# An antibody against a TumE family protein

A tyrosine on one strand of the target, a bacterial toxin-antitoxin system TumE family protein, met the starting antibody Fv in two ways: it hydrogen-bonded to CDR-L1 and lay against CDR-L3. The light chain covered the strands around it, while the heavy chain mainly faced the target's N-terminal helix.

Target sequence: MLILKLLSDADFIVSYEVHDYRQWDRGFYYNIRIVFIDSSMLIAREYIDEPQRDYSFHWQNSDNKLLKRWDNAPHYRELMTFPYHMHMESWVIESMVVSLEDVLTQIEGILKDKKS

Starting antibody: VH: QVQLPESGPRLVKPSETLSLTCSVSGESISSRDYLWTWIRQHPGKGLEWIGNINGRGFKNYSPSLKTRLTISIDTSKNQFYLRLNSATAADTAVYYCARLDLSNRGEIKQLGALDVWGQGTTVTVSS VL: DIVMTQSPLSLPVTPGEPASISCRSSQSILPSNINSSLDWYLQKPGQSPQLLIYLISNRASGVPDRFSGSGSGTYFTLKISRVEAEDVGVYYCMQLSLVSYTFGQGTKVEIK

Predicted starting complex, target first:
């Protein structure tokens, strides 16, 4: 995924800031913060050390309250394994494969629905 | 043919603002395929990236210049601009505008390349 | 910031001979990391820089096939299979990432 192109194309994104970026022989890591037109923010982290891929995408409102989260962290997966307890509407069940593009597409959809 | 002539004052006094214009011809600066970029070259030294902007005002600044730097765009004039506040002698350089191509012409999906450059304009910061 | 170090800084050449320029990066640049790139630029005397090679090994439009790029990790090479007089100038490698774009110091290629 070409992140710079993705961010530059998105008319619902106001700005972004890179907090950390590293690259090495088998992978890379980024920690970026993306600000949206409603003043909400996505904290996006992705760690790749081939063949391992870890990610955490944390979407919060202007008051720093969680709106939605996507990650593959083991402790969050354990919480997601008892579905009759999934009444946290601001909490998103982790999927097996989620990209930053997938997350931004979902956020775009939510932002457009609020404007209507 | 895309052309990127730079223009602006060639002499700037210390502490004043360095201001340059890049006039884009042959292409709309509002295209989603491109970021419009400022690069400078210090006397007898290599190239240094300053920052970039697109037609929507999405911008990215060099961390070393961020506190003094403003890049702006006027899509109706097909121009983008550089303002560097509190100029010092260290800002003396040849300033280029350039186009960063994000279009992935063909099947290559990678971070872009600076495929079109202006002719450069020399700015001297001196008393 | 990612530091780019070129070698040699000056390269006298004889037309018809091969030439090679190296570039080292302070962090690895992976081909699989599409959010990072390594490009080569040529600045001919009195001219603006021009793109030669993007994404390590891809020749830009109109660039002769005597130019080739290669490398991985922290070590990258630009090769000219048979130098021509028009190839004189300063060659720059550049890394691109989400954070910044940084150039090597340049390699001045000139006819000896």
């Amino acid at each position: 995924m070409l992140i710079l192109k993705l961010l530059s194309d998105a008319d619902f994104i106001v700005s972004y800031e890179v907090h950390d970026y590293r690259q090495w022989d088998r992978g890379f890591y980024y920690n970026i913060r993306i600000v949206f037109i409603d003043s909400s923010m996505l904290i996006a982290r992705e760690y790749i050390d081939e063949p391992q891929r870890d990610y955490s995408f944390h979407w919060q409102n202007s008051d720093n309250k969680l709106l939605k989260r996507w990650d593959n962290a083991p402790h969050y997966r354990e919480l997601m394994t008892f579905p009759y307890h999934m009444h946290m509407e601001s909490w998103v069940i982790e999927s097996m494969v989620v990209s930053l593009e997938d997350v931004l597409t979902q956020i775009e959809g939510i932002l457009k629905d609020k404007k209507s | 043919q895309v052309q990127l002539p730079e223009s602006g004052p060639r002499l700037v006094k210390p502490s004043e603002t360095l201001s340059l214009t890049c006039s884009v011809s042959g292409e709309s600066i509002s295209s989603r395929d491109y970021l419009w970029t400022w690069i400078r070259q210090h006397p007898g030294k290599g190239l240094e990236w300053i920052g970039n902007i697109n037609g929507r005002g999405f911008k990215n600044y060099s961390p070393s210049l961020k506190t003094r730097l403003t890049i702006s765009i006027d899509t109706s004039k097909n121009q983008f601009y550089l303002r560097l506040n509190s100029a010092t002698a260290a800002d003396t350089a040849v300033y280029y505008c350039a186009r960063l191509d994000l279009s992935n012409r063909g099947e290559i999906k990678q971070l872009g390349a600076l495929d079109v450059w202006g002719q450069g304009t020399t700015v001297t910061v001196s008393s | 910031d990612i530091v780019m170090t070129q070698s040699p800084l000056s390269l006298p050449v004889t037309p018809g001979e091969p030439a090679s320029i190296s570039c080292r990066s302070s962090q690895s640049i992976l081909p699989s990391n599409i959010n990072s790139s390594l490009d080569w630029y040529l600045q001919k005397p009195g001219q603006s820089p021009q793109l030669l090679i993007y994404l390590i090994s891809n020749r830009a439009s109109g660039v002769p096939d005597r130019f080739s790029g290669s490398g991985s990790g922290t070590y990258f090479t630009l090769k000219i299979s048979r130098v021509e007089a028009e190839d004189v100038g300063v060659y720059y490698c550049m890394q691109l990432s989400l954070v910044s774009y940084t150039f090597g110091q340049g390699t001045k290629v000139e006819i000896k």

All structures and binding effects described here were predicted, not measured. Numbering is sequential along each chain; antibody residues are marked heavy or light, and unmarked residues belong to the target. Each mutant was made from, and compared with, the working design, the best up to that point.

## Heavy N60L + heavy E107Y

The heavy N60L + heavy E107Y mutant was predicted to bind less tightly than the starting antibody. Heavy N60 in CDR-H2 had hydrogen-bonded to target Y16, whereas leucine could only rest against it. Heavy position 107 made no lasting contact either way. Losing the polar bond may have mattered, despite a new salt bridge between heavy K66 and E17.

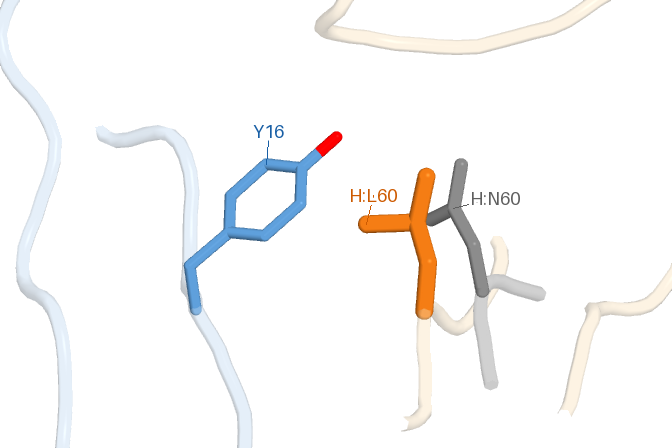
Heavy N60L beside target Y16, with the old side chain gray, the new one orange and the target's residues blue. Each close-up shows one of several predicted models, with close polar atoms joined by dashes; the description keeps to bonds found in a majority of the models.

## Light N35K + light S97R

In the presence of light N35K + light S97R, predicted binding appeared greatly diminished. Light N35 had bonded to the backbone of M1 and I3, and light S97 had lain against Y21. The mutant could not be placed reliably, so its contacts were unknown. Long, positively charged side chains may have fitted poorly where short, neutral ones had sat.

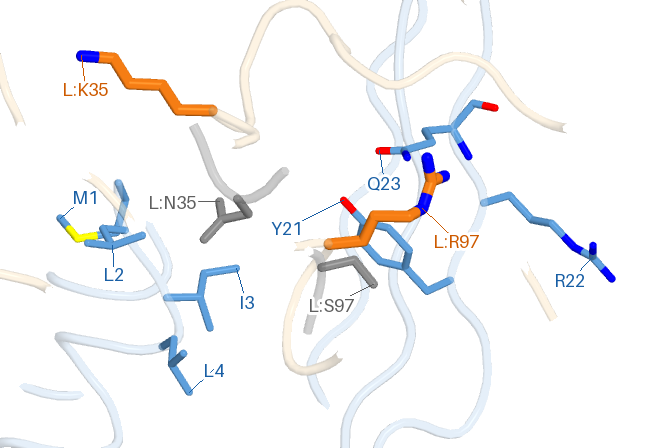
Light N35K + light S97R, laid onto the earlier design's pose, near target M1, I3 and Y21.

## Heavy N54W + light S36L + light V99L

Once heavy N54W + light S36L + light V99L were made, the antibody was expected to grip far more loosely. Heavy N54 had bonded to the S8 backbone and light S36 to Q23, while light V99 touched V18 and Y21. No dependable arrangement emerged for the mutant. Every edit added bulk, so crowding and lost hydrogen bonds were both plausible causes.

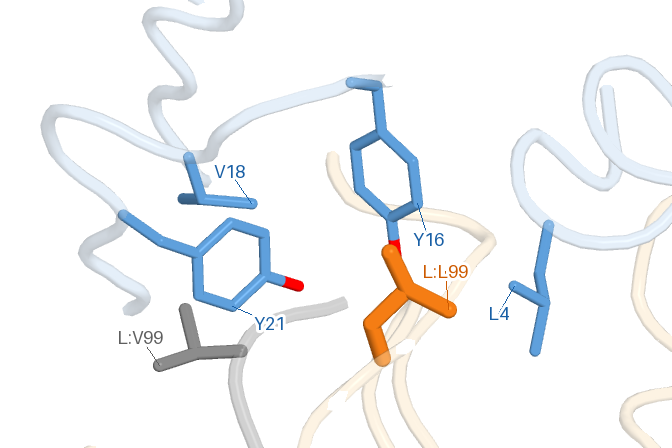
Light V99L, laid onto the earlier design's pose, near target L4, Y16, V18 and Y21.

## Heavy L35S + light N33L + light V99M

For heavy L35S + light N33L + light V99M, the computed binding outlook was negative. Serine at heavy 35 no longer reached L4 on the helix. Leucine at light 33 still touched F28 but could not reproduce the amide's hydrogen bonds to Y21 and Q23. Light M99 kept valine's partners. The salt bridge from heavy D33 to K5 also disappeared, so either chain could have caused the setback.

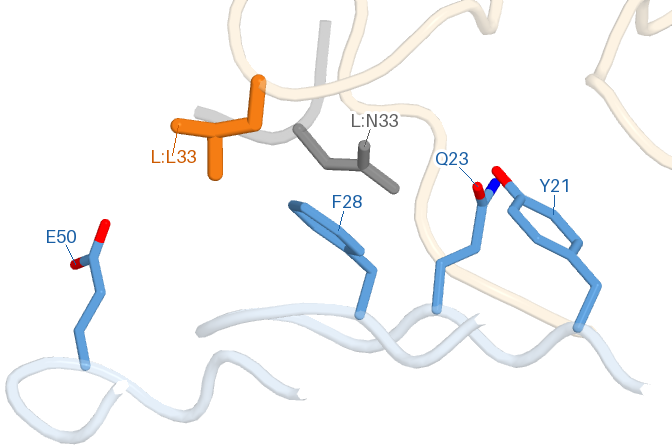
Light N33L with target Y21, Q23, F28 and E50.

## Heavy L102Y + light S28L

The modelled complex bearing heavy L102Y + light S28L was likely looser than that of the working design, still the starting antibody. In CDR-H3, tyrosine kept leucine's contact with K5 but lost L4. Light L28 retained a backbone bond to Q23 and contact with W24, but gave up serine's hydrogen bonds to D25. Gains elsewhere, including heavy K66 pairing with E17, apparently did not compensate.

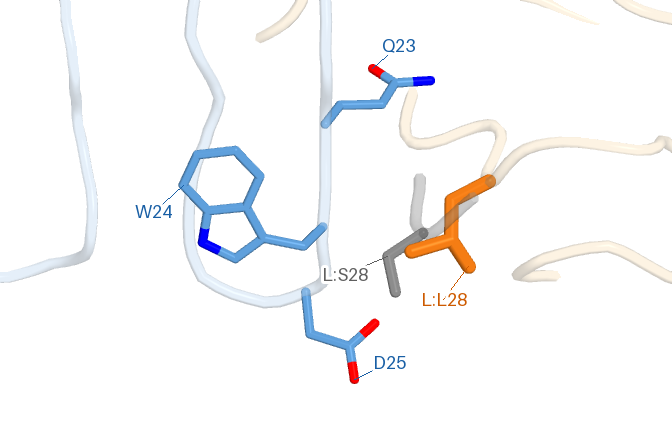
Light S28L with target Q23, W24 and D25.

## Heavy K59I + light L30S

The heavy K59I + light L30S mutant was predicted to bind more tightly, and it became the working design. Light L30 had rested on D25, R26 and G27, whereas serine only grazed D25. Heavy position 59 had no stable contact before or after. Elsewhere, heavy Q110 settled against M1 and L2, and light S28 against D25. Removing a greasy side chain from a charged turn may have improved the seating, although neither edit was tested alone.

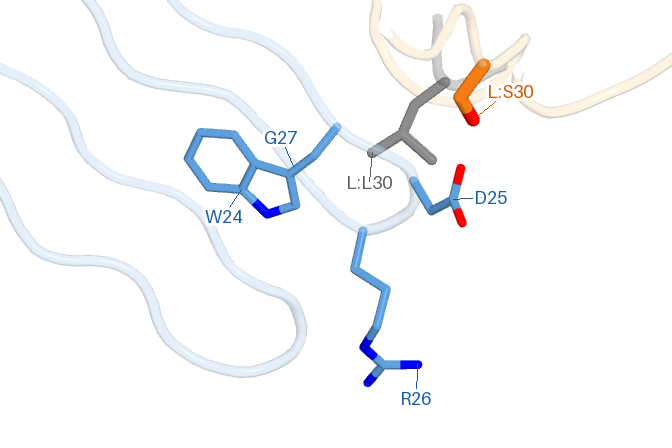
Light L30S with target W24, D25, R26 and G27.

## Heavy F58H + heavy Q110L + light N33R

With heavy F58H + heavy Q110L + light N33R present, predicted binding fell sharply. Heavy F58 had spanned L4, L7, S8 and Y16; the more polar histidine left the helix and touched S15 and Y16. Heavy L110 merely brushed L2, where glutamine had lain against both M1 and L2. Light R33 lost the Y21 hydrogen bond and the F28 contact, so the hold on both helix and strands seemed to suffer.

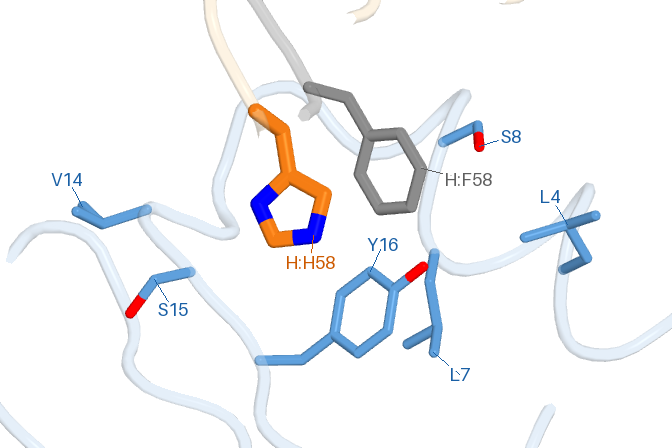
Heavy F58H with target L4, L7, S8, S15 and Y16.

## Heavy R56M + light L98Y

Once heavy R56M + light L98Y were introduced, the expected grip was far looser. Heavy R56 had leaned on D11, and light L98 had nestled among I3, V18 and Y21. The mutant's position was too uncertain to assign contacts. Tyrosine may have suited that largely nonpolar patch poorly, but its effect could not be separated from the methionine's.

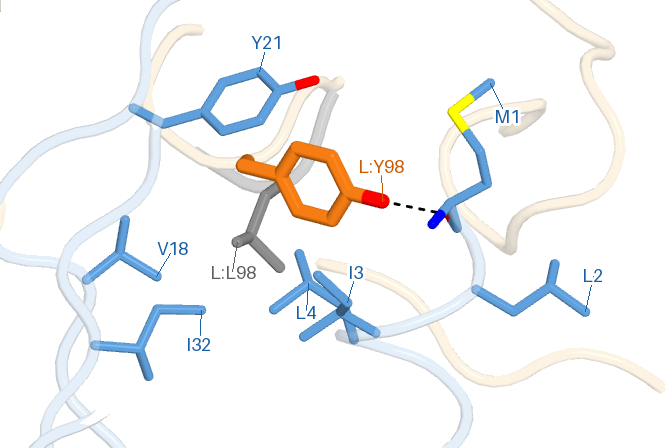
Light L98Y with target I3, L4, V18, Y21 and I32.

## Light N33Y + light I34W + light S97Y

The computed outlook for light N33Y + light I34W + light S97Y was strongly negative. Light Y33 exchanged the Y21 bond for bonds to the R26 and G27 backbone. Light W34 reached I3, F28 and Y30, where isoleucine had only skimmed M1 and L2. Light Y97 extended beyond Y21 to R22 and Q23. However, heavy Q110 came off M1 and L2, and light V99 off Y21. The large rings may have won their contacts by displacing better ones.

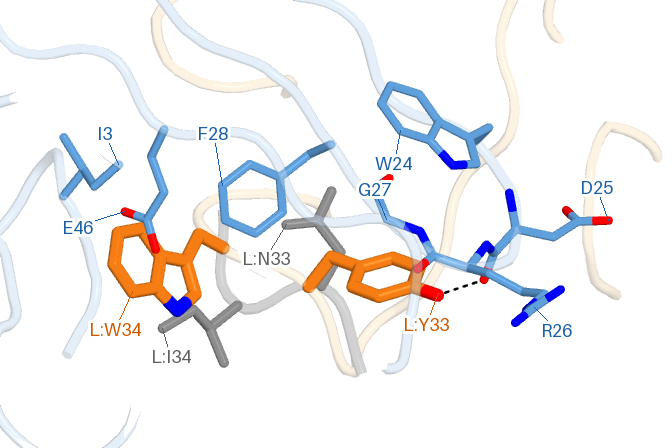
Light N33Y + light I34W with target I3, R26, G27 and F28.

## Heavy F58L + light I29L + light S97N

The modelled complex with heavy F58L + light I29L + light S97N was likely tighter, and these edits joined the working design. Heavy L58 kept L7 and Y16, trading L4 and S8 for S15. Light L29 stayed peripheral, and light N97 lay against Y21 as serine had. Hydrogen bonds appeared from heavy N54 to S8, from the light Q27 backbone to Q23, and between the backbones of light S28 and W24. Those from heavy N60 to Y16 and light S28 to the D25 side chain disappeared. The benefit may have come from this wider resettling, with no single edit shown responsible.

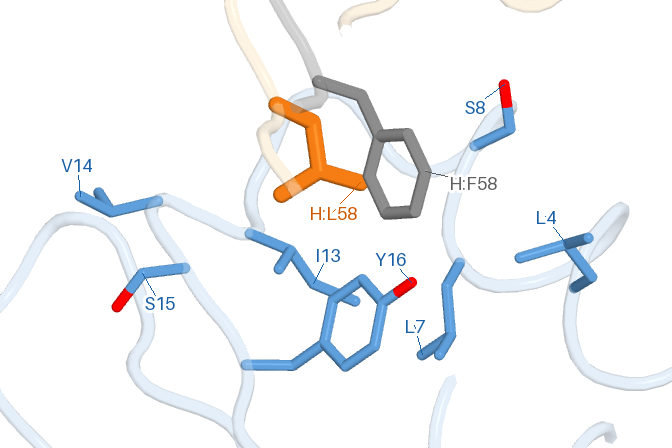
Heavy F58L with target L4, L7, S8, S15 and Y16.

## Heavy R56G + heavy L111I + light Q95E

The heavy R56G + heavy L111I + light Q95E mutant was predicted to bind about as tightly as the working design, and was not kept. Glycine gave up arginine's bonds to the backbone of L7, S8, A10 and I13. Heavy I111 still grazed M1, and light E95 preserved the bond to Q23. Heavy R32 shifted from K5 to S8, perhaps compensating; alternatively, the lost bonds were worth little in competition with water.

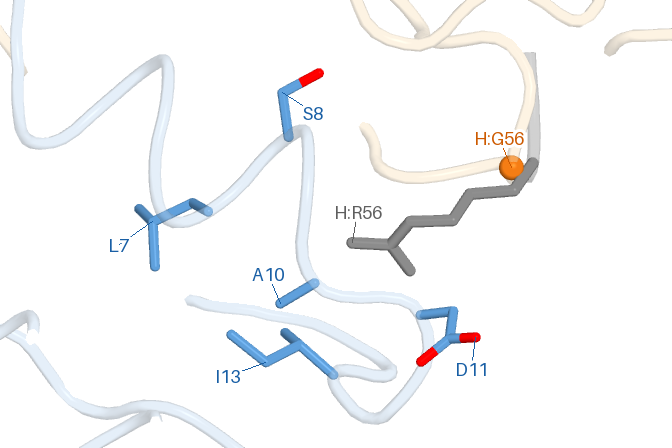
Heavy R56G with target L7, S8, A10, D11 and I13.

## Heavy R32H + light L98Y

In the presence of heavy R32H + light L98Y, modelled binding appeared diminished. Heavy H32 lost the backbone bond to K5. Light L98 had touched I3, Y21 and Y30; tyrosine left Y21 but added L4, V18, I32 and a backbone bond to Y16. Meanwhile, heavy Q110 released M1 and heavy N54 lost its bond to the S8 side chain. Accommodating the ring may have disturbed the fit along the helix.

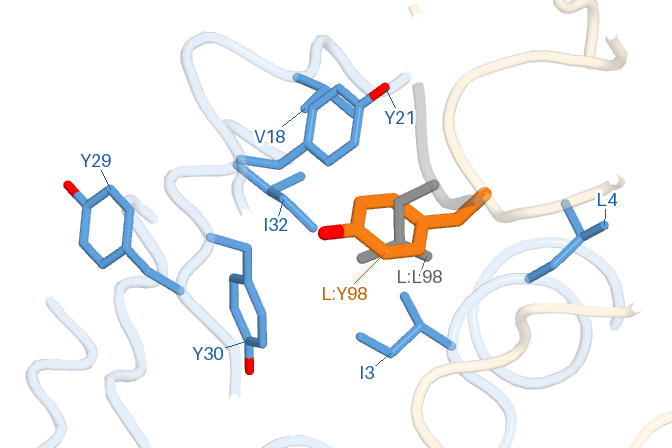
Light L98Y with target I3, L4, V18, Y21, Y30 and I32.

## Light I34G + light S36P

Once light I34G + light S36P were made, a looser grip was expected. Glycine removed the side chain that had covered L2, and proline, like the serine before it, hardly met the target. Heavy Q110 lost M1, and the light Q27 backbone lost its bond to Q23. Glycine frees a backbone and proline constrains it, so CDR-L1 may have changed shape.

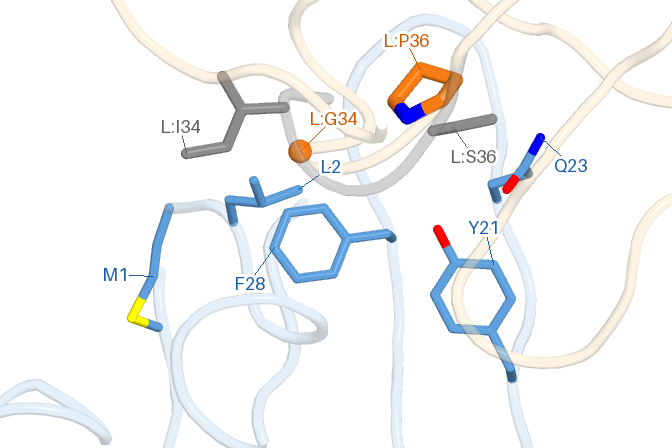
Light I34G + light S36P with target M1, L2, Y21, Q23 and F28.

## Light Q95N + light L98A

For light Q95N + light L98A, the predicted outlook was unfavorable. The shorter amide at light 95 still bonded to Q23, but alanine at light 98 kept only Y21, losing I3 and Y30. An underfilled hydrophobic patch was the simplest inference, although light I2 and heavy Q110 also lost contacts.

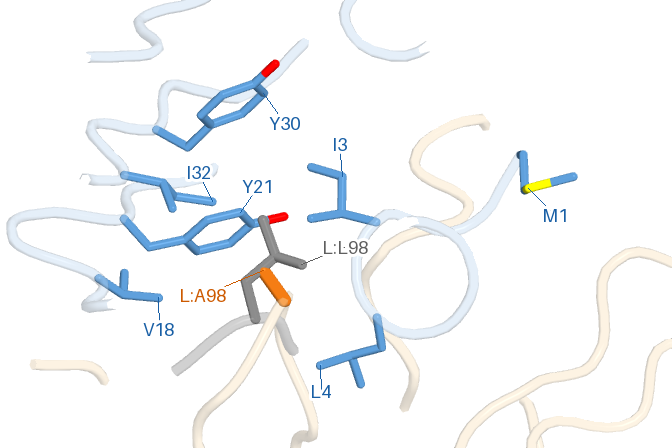
Light L98A with target I3, Y21 and Y30.

## Heavy R32F + heavy N54G + light N97P

The computed complex carrying heavy R32F + heavy N54G + light N97P was likely looser. Heavy F32 lay against D9 in place of the backbone bond to K5, and heavy G54 lost asparagine's bonds to S8. Light P97 still touched Y21. Heavy R56 also released the S8 and A10 backbone, suggesting a weakened polar network at the helix end.

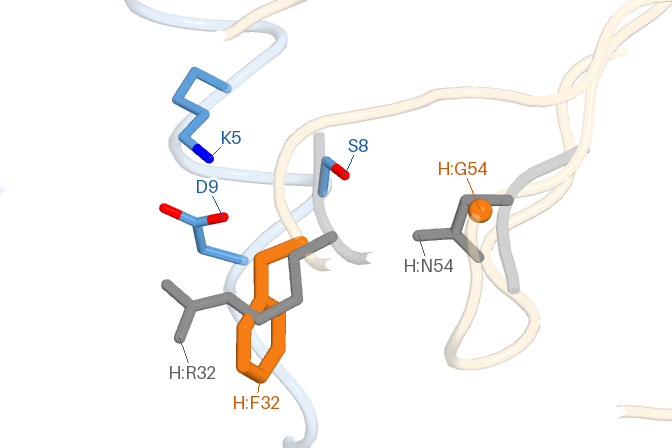
Heavy R32F + heavy N54G with target K5, S8 and D9.

## Heavy L58Y + light N33D

The heavy L58Y + light N33D mutant was predicted to bind far less tightly. Heavy Y58 kept Y16 but exchanged L7 and S15 for L4 and S8, while heavy N54 and heavy R56 lost bonds nearby. Light D33 abandoned Y21 and F28 for backbone bonds with M1 and L2. Since aspartate nearly matches asparagine in shape, its charge or missing hydrogen-bond donor may have driven that move.

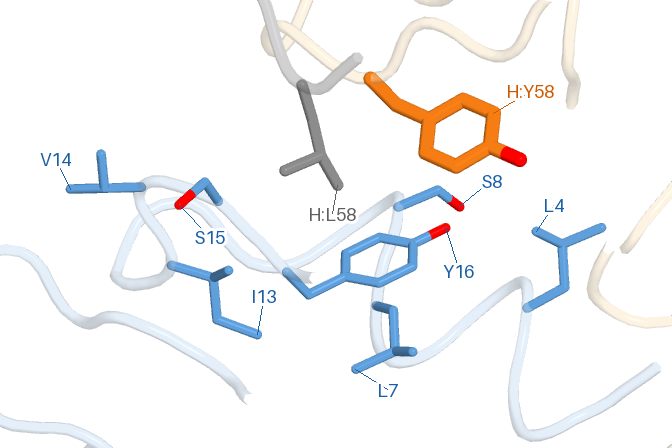
Heavy L58Y with target L4, L7, S8, S15 and Y16.

## The resulting design

The best design combined heavy F58L + heavy K59I + light I29L + light L30S + light S97N. It was predicted to bind far better than the starting antibody, with a confidently modelled interface.

Final sequence: VH: QVQLPESGPRLVKPSETLSLTCSVSGESISSRDYLWTWIRQHPGKGLEWIGNINGRGLINYSPSLKTRLTISIDTSKNQFYLRLNSATAADTAVYYCARLDLSNRGEIKQLGALDVWGQGTTVTVSS VL: DIVMTQSPLSLPVTPGEPASISCRSSQSLSPSNINSSLDWYLQKPGQSPQLLIYLISNRASGVPDRFSGSGSGTYFTLKISRVEAEDVGVYYCMQLNLVSYTFGQGTKVEIK

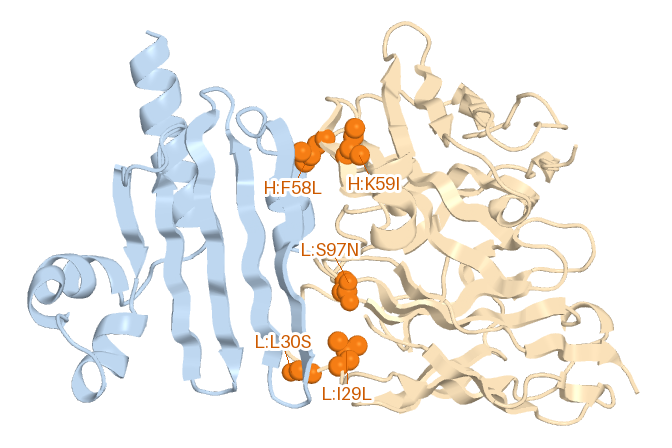
The whole final complex, with the target pale blue, the antibody pale orange and side chains that differ from the start as orange spheres.

## What the target wanted

Because edits always came in groups, these preferences were inferences. Along the target's helix, the predictions favored leucine at heavy 58 between L7 and Y16, asparagine at heavy 54 bonding to S8, and glutamine at heavy 110 against M1 and L2. Heavy L102 covered L4, and heavy D33 paired with K5.

Across the strands, they favored a neutral amide at light 33 for Y21 and F28; every mutant replacing it fared worse. Light 98 suited a medium-sized hydrophobic side chain, with leucine preferred to alanine or tyrosine. Small polar residues suited light 28, 30, 35 and 97, while light Q27 and light Q95 held Q23.

The predictions disfavored mutants that crowded the light loops with aromatic rings, put charge at light 33, 35 or 97, or placed a polar ring at heavy 58. They favored modest side chains that let both chains sit well together over large ones that simply touched more of the target.